# A nanobody against a minimal CRISPR polymerase domain

Our target was a minimal CRISPR polymerase domain-containing protein from an unclassified Flavobacterium, or possibly one domain of it. The site spanned two helical stretches and an adjoining loop.

Target sequence: MHNIYIRIDCDNVGDKIEFALYNDDPETAQKISDSIKINIKWLIDNMNQISKGKVLLIGSDDILFETNEEFFNIQKLENLRQEFFMKTNITLSIGVGISIIDALTNLNIAKISGKNRIILNRHSL

Starting nanobody: QVQLVESGGGLVQPGGSLRLSCAASGFTFSDYVMNWYRQVPGQGLEWVTSINIFGNTLYADSVKGRFTVSRDNPKSTVSLQMNSLKPEDTGVYYCMAENVFEYGLKHWGQGTQVTVSS

The predicted pose of the binder on its target:
């Protein structure tokens, strides 16, 4: 039974905030920032609910999460990714692996492949 | 004070269309993702579609291409256009509002019955 590492990164947050500021709309920029903050908490709570794991790292727009292969469910993770988008209008790039490095590598593959996706199919599951 | 009121349900033949509406009051509608759920007889509550505060939509596979969700923020309404209805679409349809700035804050409507039957 292997540990599963899930690295989650919010796509293009800086760009979306800067776009609002370039349009002289700091209120929208603040709303974007506030929405991400609260919904990162929502995401962590729901990941704990579906996988009985733990957060190893939490940032303003990124997470590293650890769980067990027994509790990992790719479809539930995909559902959370879509739900996060509906709540925030921010897409997530996600890398899943059997080590932290594997998860980071898969996150990078997600990003260079166009973002807004989960990569796990190399050597993890 | 907070209210969501669905309307537009009814009896329709297979292949027909209905348009549901949900009128909201007592909260800042533009801060909420709007969702449609349905309770199908003999099954649990099923998510149908969502429309976020920016107008982006997501649909369950079973309704994709047949249903269209839209929102009118000035009127505080969300609508569900249901085309090519099937008997499997029969159920009680609920709208649900979920706040994007306050975790766990949800409001539910009372539901409207949709019956697709010959």
């Amino acid at each position: 039974m292997h540990n599963i590492y899930i690295r989650i990164d919010c796509d293009n947050v800086g760009d979306k905030i800067e776009f609002a500021l370039y349009n002289d709309d700091p209120e929208t920029a603040q709303k974007i920032s506030d929405s991400i903050k609260i919904n990162i908490k929502w995401l962590i709570d729901n990941m704990n609910q579906i996988s009985k794991g733990k957060v190893l790292l939490i940032g303003s727009d990124d997470i590293l999460f650890e769980t067990n292969e027994e509790f990992f469910n790719i479809q539930k993770l995909e559902n959370l990714r879509q739900e996060f988008f509906m709540k925030t209008n921010i897409t997530l790039s996600i890398g899943v692996g059997i080590s932290i490095i594997d998860a980071l590598t898969n996150l990078n593959i997600a990003k260079i492949s166009g973002k807004n996706r989960i990569i796990l199919n190399r050597h993890s599951l | 004070q907070v209210q969501l009121v669905e309307s537009g349900g009814g009896l329709v033949q297979p292949g027909g269309s209905l348009r549901l509406s949900c009128a909201a009051s007592g909260f800042t509608f533009s801060d909420y993702v709007m969702n449609w759920y349905r309770q199908v007889p003999g099954q649990g509550l099923e998510w149908v579609t969502s429309i976020n505060i920016f107008g982006n939509t997501l649909y369950a596979d079973s309704v994709k291409g047949r249903f269209t969700v839209s929102r009118d923020n000035p009127k505080s309404t969300v609508s569900l256009q249901m085309n090519s209805l099937k008997p499997e679409d029969t159920g009680v349809y609920y709208c649900m509002a979920e706040n994007v700035f306050e975790y766990g804050l949800k409001h539910w409507g009372q539901g409207t019955q949709v019956t697709v039957s010959s």

Residues are numbered sequentially along each chain, without an antibody numbering scheme. All structures and binding effects here were computed, and only experiments could confirm them. Each mutant carried substitutions in the nanobody and was compared with the running best, initially the starting design.

## The face over the target's Met86

We began with Val33→Lys/Asn52→Met/Val100→Asn. Val33 grazed the target's Met86 and Lys87, Asn52 lay against Met86 and hydrogen-bonded to Asn89, and Val100 rested on Lys87 while making a backbone hydrogen bond to Asn39. Seemingly, this mutant's predicted affinity was far lower than that of the running best. It had no dependable binding pose. A lysine near the target's Lys87 may have been unwelcome, but the three effects could not be separated.

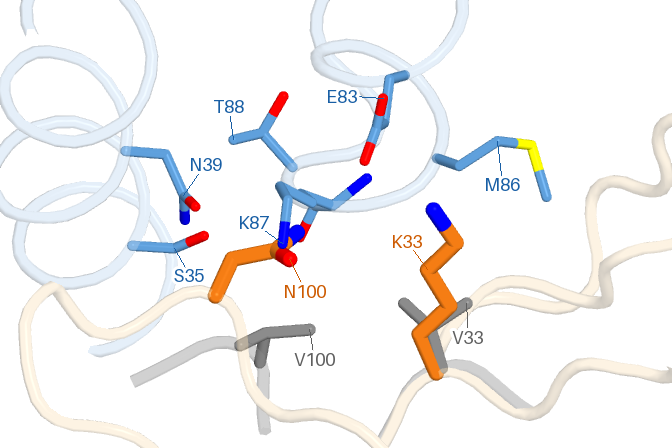
Val100→Asn and Val33→Lys laid onto the earlier pose near the target's Asn39, Met86 and Lys87, with old side chains gray, new ones orange and target residues blue. Dashes in these pictures mark polar contacts in a single prediction; the text goes by what most predictions agree on, which may be fewer bonds.

Val33→Phe/Asn52→Leu revisited two of those neighbours of the target's Met86. For this mutant, the computed strength of binding shrank sharply, and its placement was uncertain. Leucine cannot make asparagine's side-chain hydrogen bond to Asn89, and phenylalanine may have crowded Met86. Either could have been responsible.

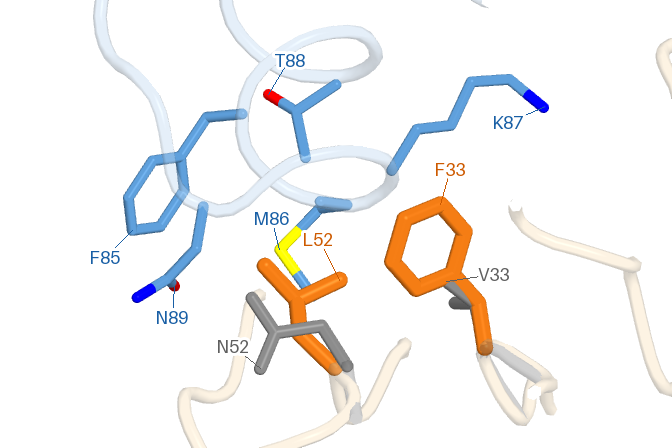
Asn52→Leu and Val33→Phe laid onto the earlier pose beside the target's Met86, Lys87 and Asn89.

Ser50→Val changed a single CDR2 residue that only brushed the target's Met86. If tested, it would be expected to come out far behind the running best. No reliable pose emerged. Valine branches right beside the backbone, so I suspect there was too little room.

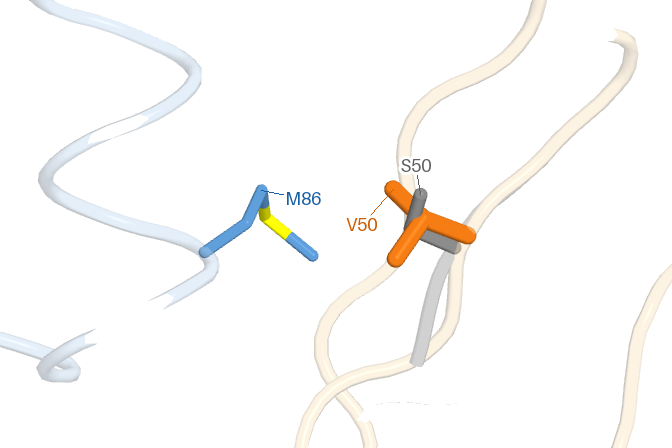
Ser50→Val beside the target's Met86.

## CDR3 and its CDR2 neighbours

Next came Leu58→Thr/Val100→Ala/Phe101→Tyr. Leu58 had leaned on the target's Gln82 and Met86, Val100 on Lys87, and Phe101 on Lys31 and Ser35. With these in place, the binder was predicted to underperform the running best badly, and it could not be positioned with confidence. Threonine and alanine both offer less nonpolar surface, a plausible cost, though the added hydroxyl of tyrosine might also have mattered.

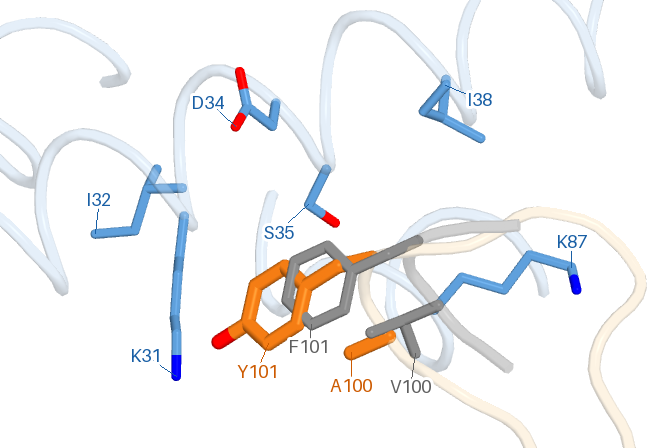
Phe101→Tyr and Val100→Ala near the target's Lys31, Ser35 and Lys87.

In Ile51→Val/Asn52→Arg/Glu98→Asp, the old Ile51 skimmed the target's Met86, Asn52 bonded to Asn89, and Glu98 formed a salt bridge with Lys87 close to the like-charged Glu83. Modelled binding was much worse than that of the running best, with no trustworthy pose. A long, charged arginine may have fitted poorly in asparagine's compact space, but it was not tried alone.

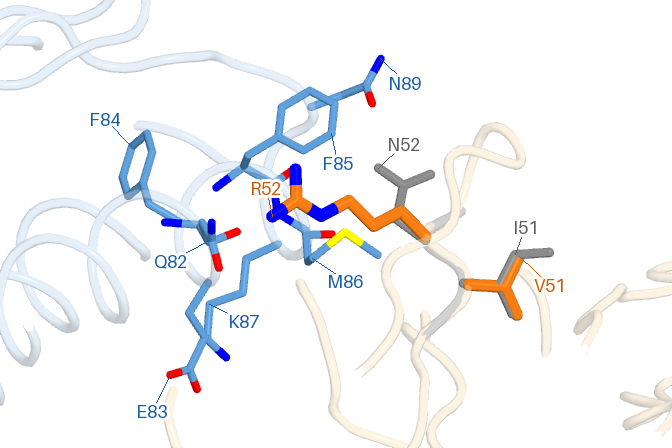
Asn52→Arg and Ile51→Val laid onto the earlier pose near the target's Phe85, Met86 and Asn89.

Ile51→Leu/Val100→Leu/Phe101→Ile exchanged nonpolar residues that met the target at Met86, at Asn39 and Lys87, and at Lys31 and Ser35, respectively. This mutant's computed affinity appeared far lower than the running best's, and its pose was unresolved. Since all three positions stayed hydrophobic, shape probably mattered.

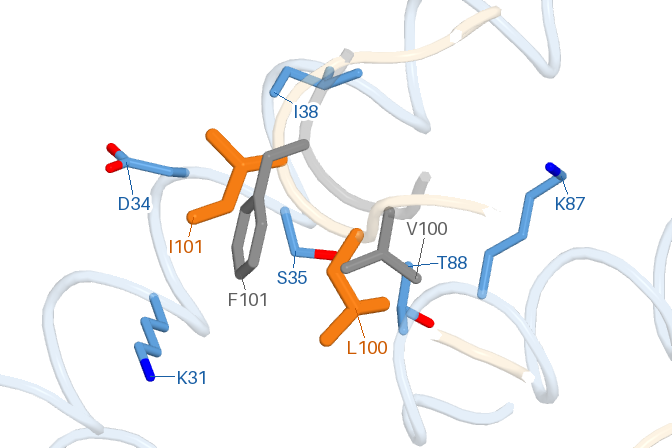
Val100→Leu and Phe101→Ile near the target's Lys31, Ser35 and Lys87.

Tyr103→Lys replaced a ring that lay against the target's Trp42 and Asp45 and hydrogen-bonded to the latter. The predicted strength of binding fell steeply, leaving no convincing pose. Lysine might have paired with Asp45, but it perhaps suited the nonpolar surface of Trp42 poorly, or was repelled by the target's nearby Lys41.

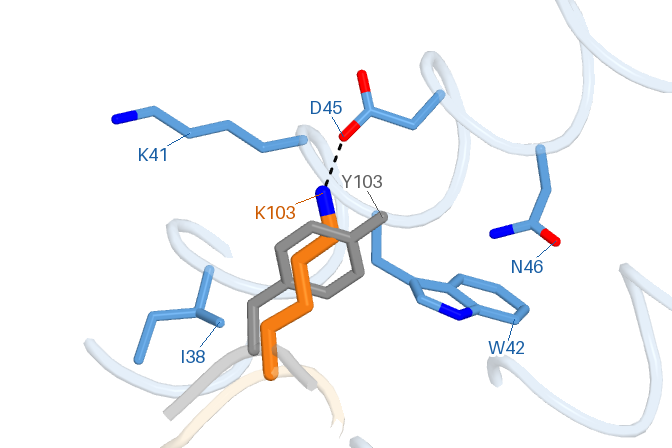
Tyr103→Lys near the target's Lys41, Trp42 and Asp45.

Ser50→Thr added one methyl group to the serine at the edge of the target's Met86. In a test, it would be expected to finish well behind the running best. Again the pose was uncertain. Threonine keeps the hydroxyl but branches as valine does, so the two mutants together pointed to crowding.

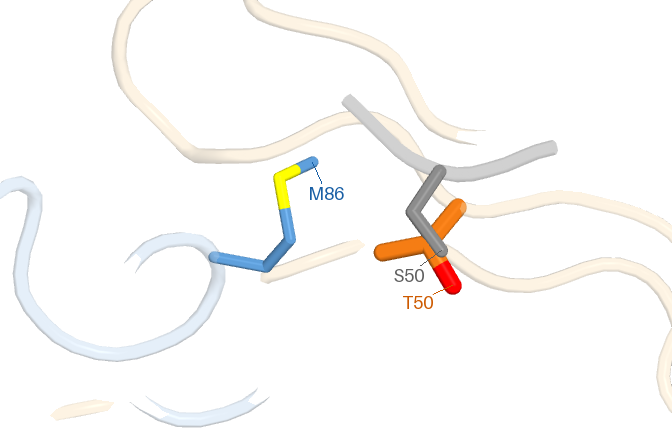
Ser50→Thr beside the target's Met86.

Val100→Tyr altered only the residue that rested on the target's Lys87 and bonded through the backbone to Asn39. With it in place, the modelled binder fell far short of the running best and found no reliable placement. Valine's compact shape may have been what let CDR3 settle between the two helical stretches.

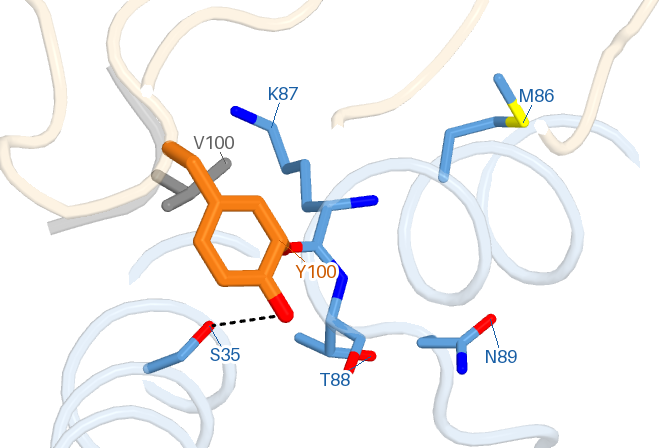
Val100→Tyr near the target's Ser35, Met86 and Lys87.

Phe101→Ala/Tyr103→Asp removed both the ring on the target's Lys31 and Ser35 and the ring on Trp42 and Asp45. Predicted binding was worse than that of the running best, and the pose remained doubtful. Lost packing could have contributed, as could an acid placed near the target's Asp45.

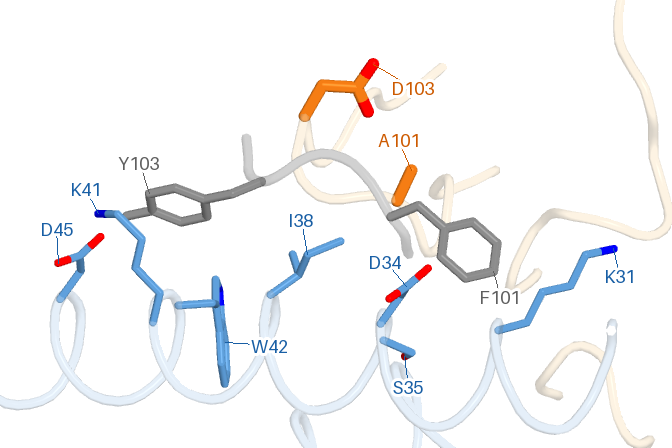
Tyr103→Asp and Phe101→Ala near the target's Lys31, Ser35, Trp42 and Asp45.

## The CDR2 tip at the target's Asn89

Phe54→Tyr added a hydroxyl to the ring lying against the target's Asn89. Seemingly, this mutant's predicted affinity was higher, and it became the running best. The tyrosine still lay against Asn89 and showed no new hydrogen bond, so the contacts did not explain the gain.

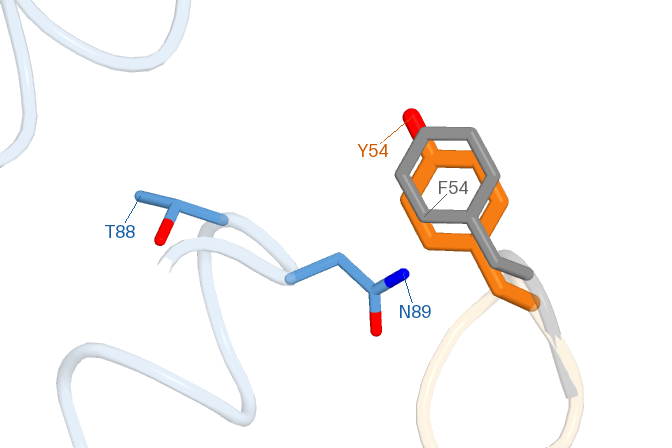
Phe54→Tyr beside the target's Thr88 and Asn89.

Tyr54→Phe/Asn56→Ser/Leu105→Asn then removed that hydroxyl and changed two other residues. Tyr54 had touched the target's Asn89, Asn56 had rested on Phe85 and hydrogen-bonded to Asn89, and Leu105 had made no lasting target contact. The computed strength of binding grew, and all three substitutions were carried forward.

Phe54 now reached the target's Thr28, Lys31, Ile32 and Thr88 as well as Asn89. Ser56 kept both of asparagine's interactions, and Asn105 stayed off the interface. The binder's Asp31 regained the salt bridge to the target's Lys31 seen in the starting design, and its Phe101 picked up the target's Asp34. Because phenylalanine was the original residue, Ser56 or Asn105 presumably helped it seat more fully, though neither was isolated.

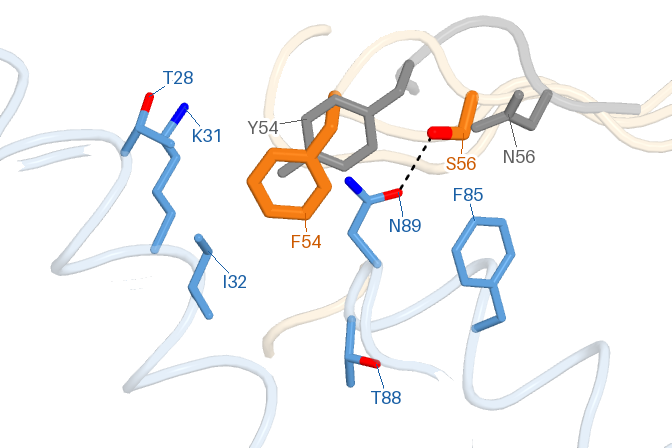
Tyr54→Phe and Asn56→Ser near the target's Thr28, Lys31, Ile32, Phe85 and Asn89.

## CDR3 and the interface margins

Val100→Gln/Tyr103→Trp enlarged two CDR3 residues. Val100 had held the target's Asn39 and Lys87, while Tyr103 by now lay on Ile38 and Trp42 and bonded to Asp45. If tested, this mutant would be expected to trail the running best by a wide margin.

Gln100 merely grazed Ser35, Asn39 and Lys87, and the backbone hydrogen bond was gone. Trp103 kept Ile38 and Trp42 but bonded to Asn39 instead of Asp45. The binder's Phe54 also lost the target's Ile32, and Phe101 lost Lys31 and Asp34, suggesting that the bulkier pair had unseated their neighbours.

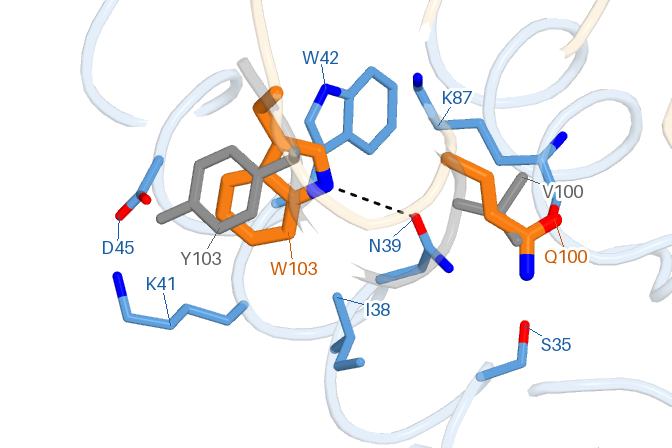
Tyr103→Trp and Val100→Gln near the target's Asn39, Trp42, Asp45 and Lys87.

Glu98→Asp/Asn99→Asp concerned the target's Lys87, which Glu98 held in a salt bridge and Asn99 touched lightly. With both in place, the binder was predicted to outperform the running best and took over that role.

Asp98 kept the salt bridge despite lying near the target's Glu83, and Asp99 still only skimmed Lys87. The binder's Val100 gained contact with the target's Ser35, and Tyr103 now leaned on and hydrogen-bonded to Lys41. Extra negative charge near Lys87, or a reshaped loop, may have helped. Asp98 had also appeared in the weak mutant carrying Arg52, a reminder not to judge one substitution by its company.

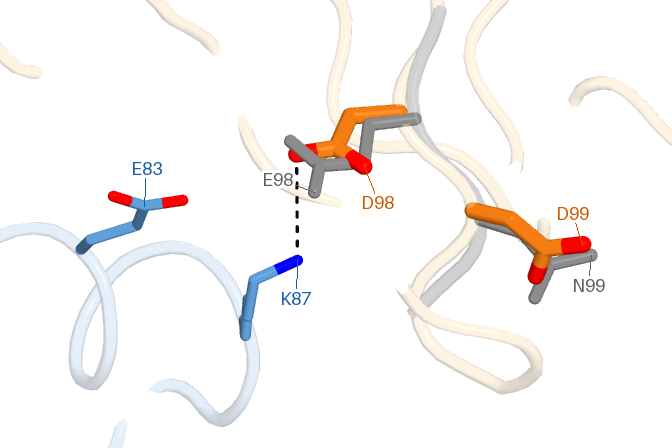
Glu98→Asp and Asn99→Asp near the target's Glu83 and Lys87.

Ile51→Leu, now alone, changed a residue in glancing contact with the target's Met86. Computed binding was on par with that of the running best, which we kept. Leucine touched Met86 just as lightly, and the binder's Tyr103 lost its hydrogen bond to the target's Lys41 at no evident cost. This suggested that the earlier mutant containing Leu51 had suffered from its CDR3 substitutions.

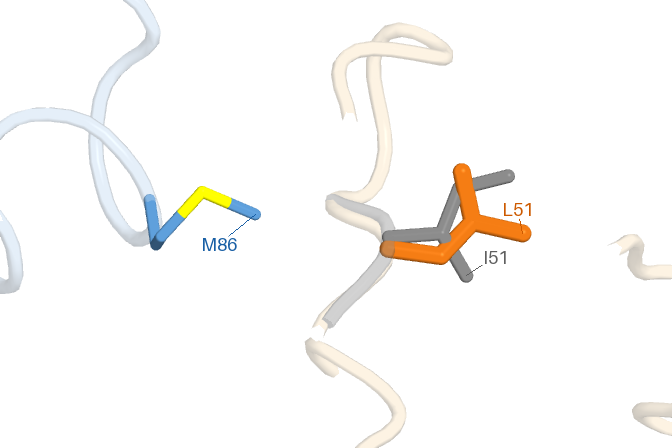
Ile51→Leu beside the target's Met86.

Asp31→Trp replaced the binder's CDR1 acid that formed a salt bridge with the target's Lys31. This mutant's predicted affinity appeared far lower than the running best's. Tryptophan made no persistent target contact, so the charge pair had apparently been given up for nothing in return.

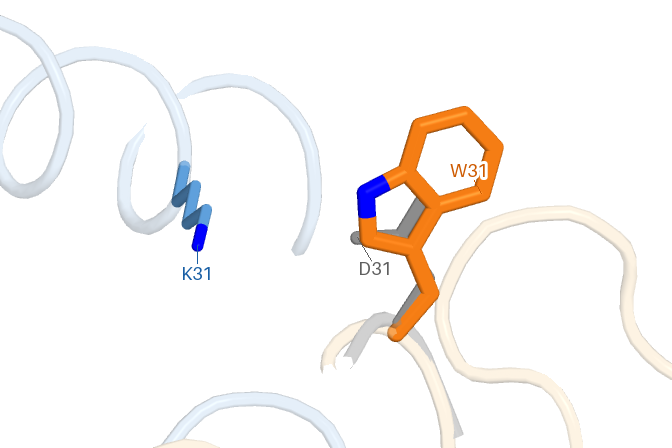
The binder's Asp31→Trp beside the target's Lys31.

In Ile51→Leu/Tyr103→Pro, the old Ile51 brushed the target's Met86, while Tyr103 covered Ile38, Lys41 and Trp42 and hydrogen-bonded to Lys41 and Asp45. The modelled strength of binding persisted, and the running best stayed unchanged. Leu51 still brushed Met86, and Pro103 kept only the contacts with Ile38 and Trp42. In this background, then, nonpolar packing may have mattered more than tyrosine's hydrogen bonds.

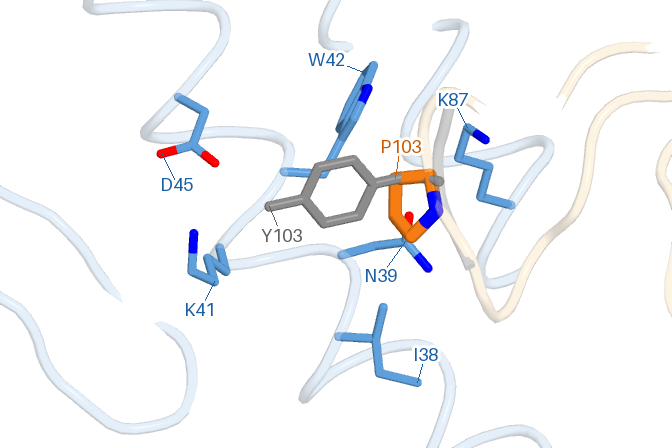
Tyr103→Pro near the target's Ile38, Lys41, Trp42 and Asp45.

## The whole interface

The best design overall carried Asn56→Ser/Glu98→Asp/Asn99→Asp/Leu105→Asn. It was predicted to bind far better than the starting nanobody, with a confidently modelled interface.

Final nanobody: QVQLVESGGGLVQPGGSLRLSCAASGFTFSDYVMNWYRQVPGQGLEWVTSINIFGSTLYADSVKGRFTVSRDNPKSTVSLQMNSLKPEDTGVYYCMADDVFEYGNKHWGQGTQVTVSS

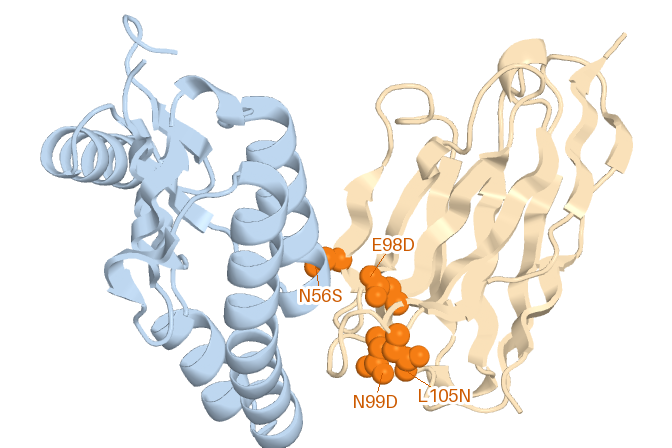
The final complex, with the target pale blue, the binder pale orange and side chains that differ from the start as orange spheres.

So what did this target want? The predictions favored a close fit around its Met86, supplied by the binder's Val33, Ser50, Asn52 and Leu58, with no branching at position 50. They favored small polar residues, Asn52 and Ser56, bonding to the target's Asn89, and an aromatic ring at binder position 54. They also favored acids facing the target's lysines: Asp31 for Lys31, and Asp98, accompanied by Asp99, for Lys87.

In CDR3, the models preferred compact Val100, with its backbone bond to the target's Asn39, and Phe101 against Lys31, Asp34 and Ser35. Position 103 accepted tyrosine or proline against the target's Ile38 and Trp42. The predictions argued against losing Asp31, adding bulk at 50 or 100, or placing charge at 103. Replacing Val33, Asn52, Leu58 or Phe101 also looked risky, although those were only ever changed in combination.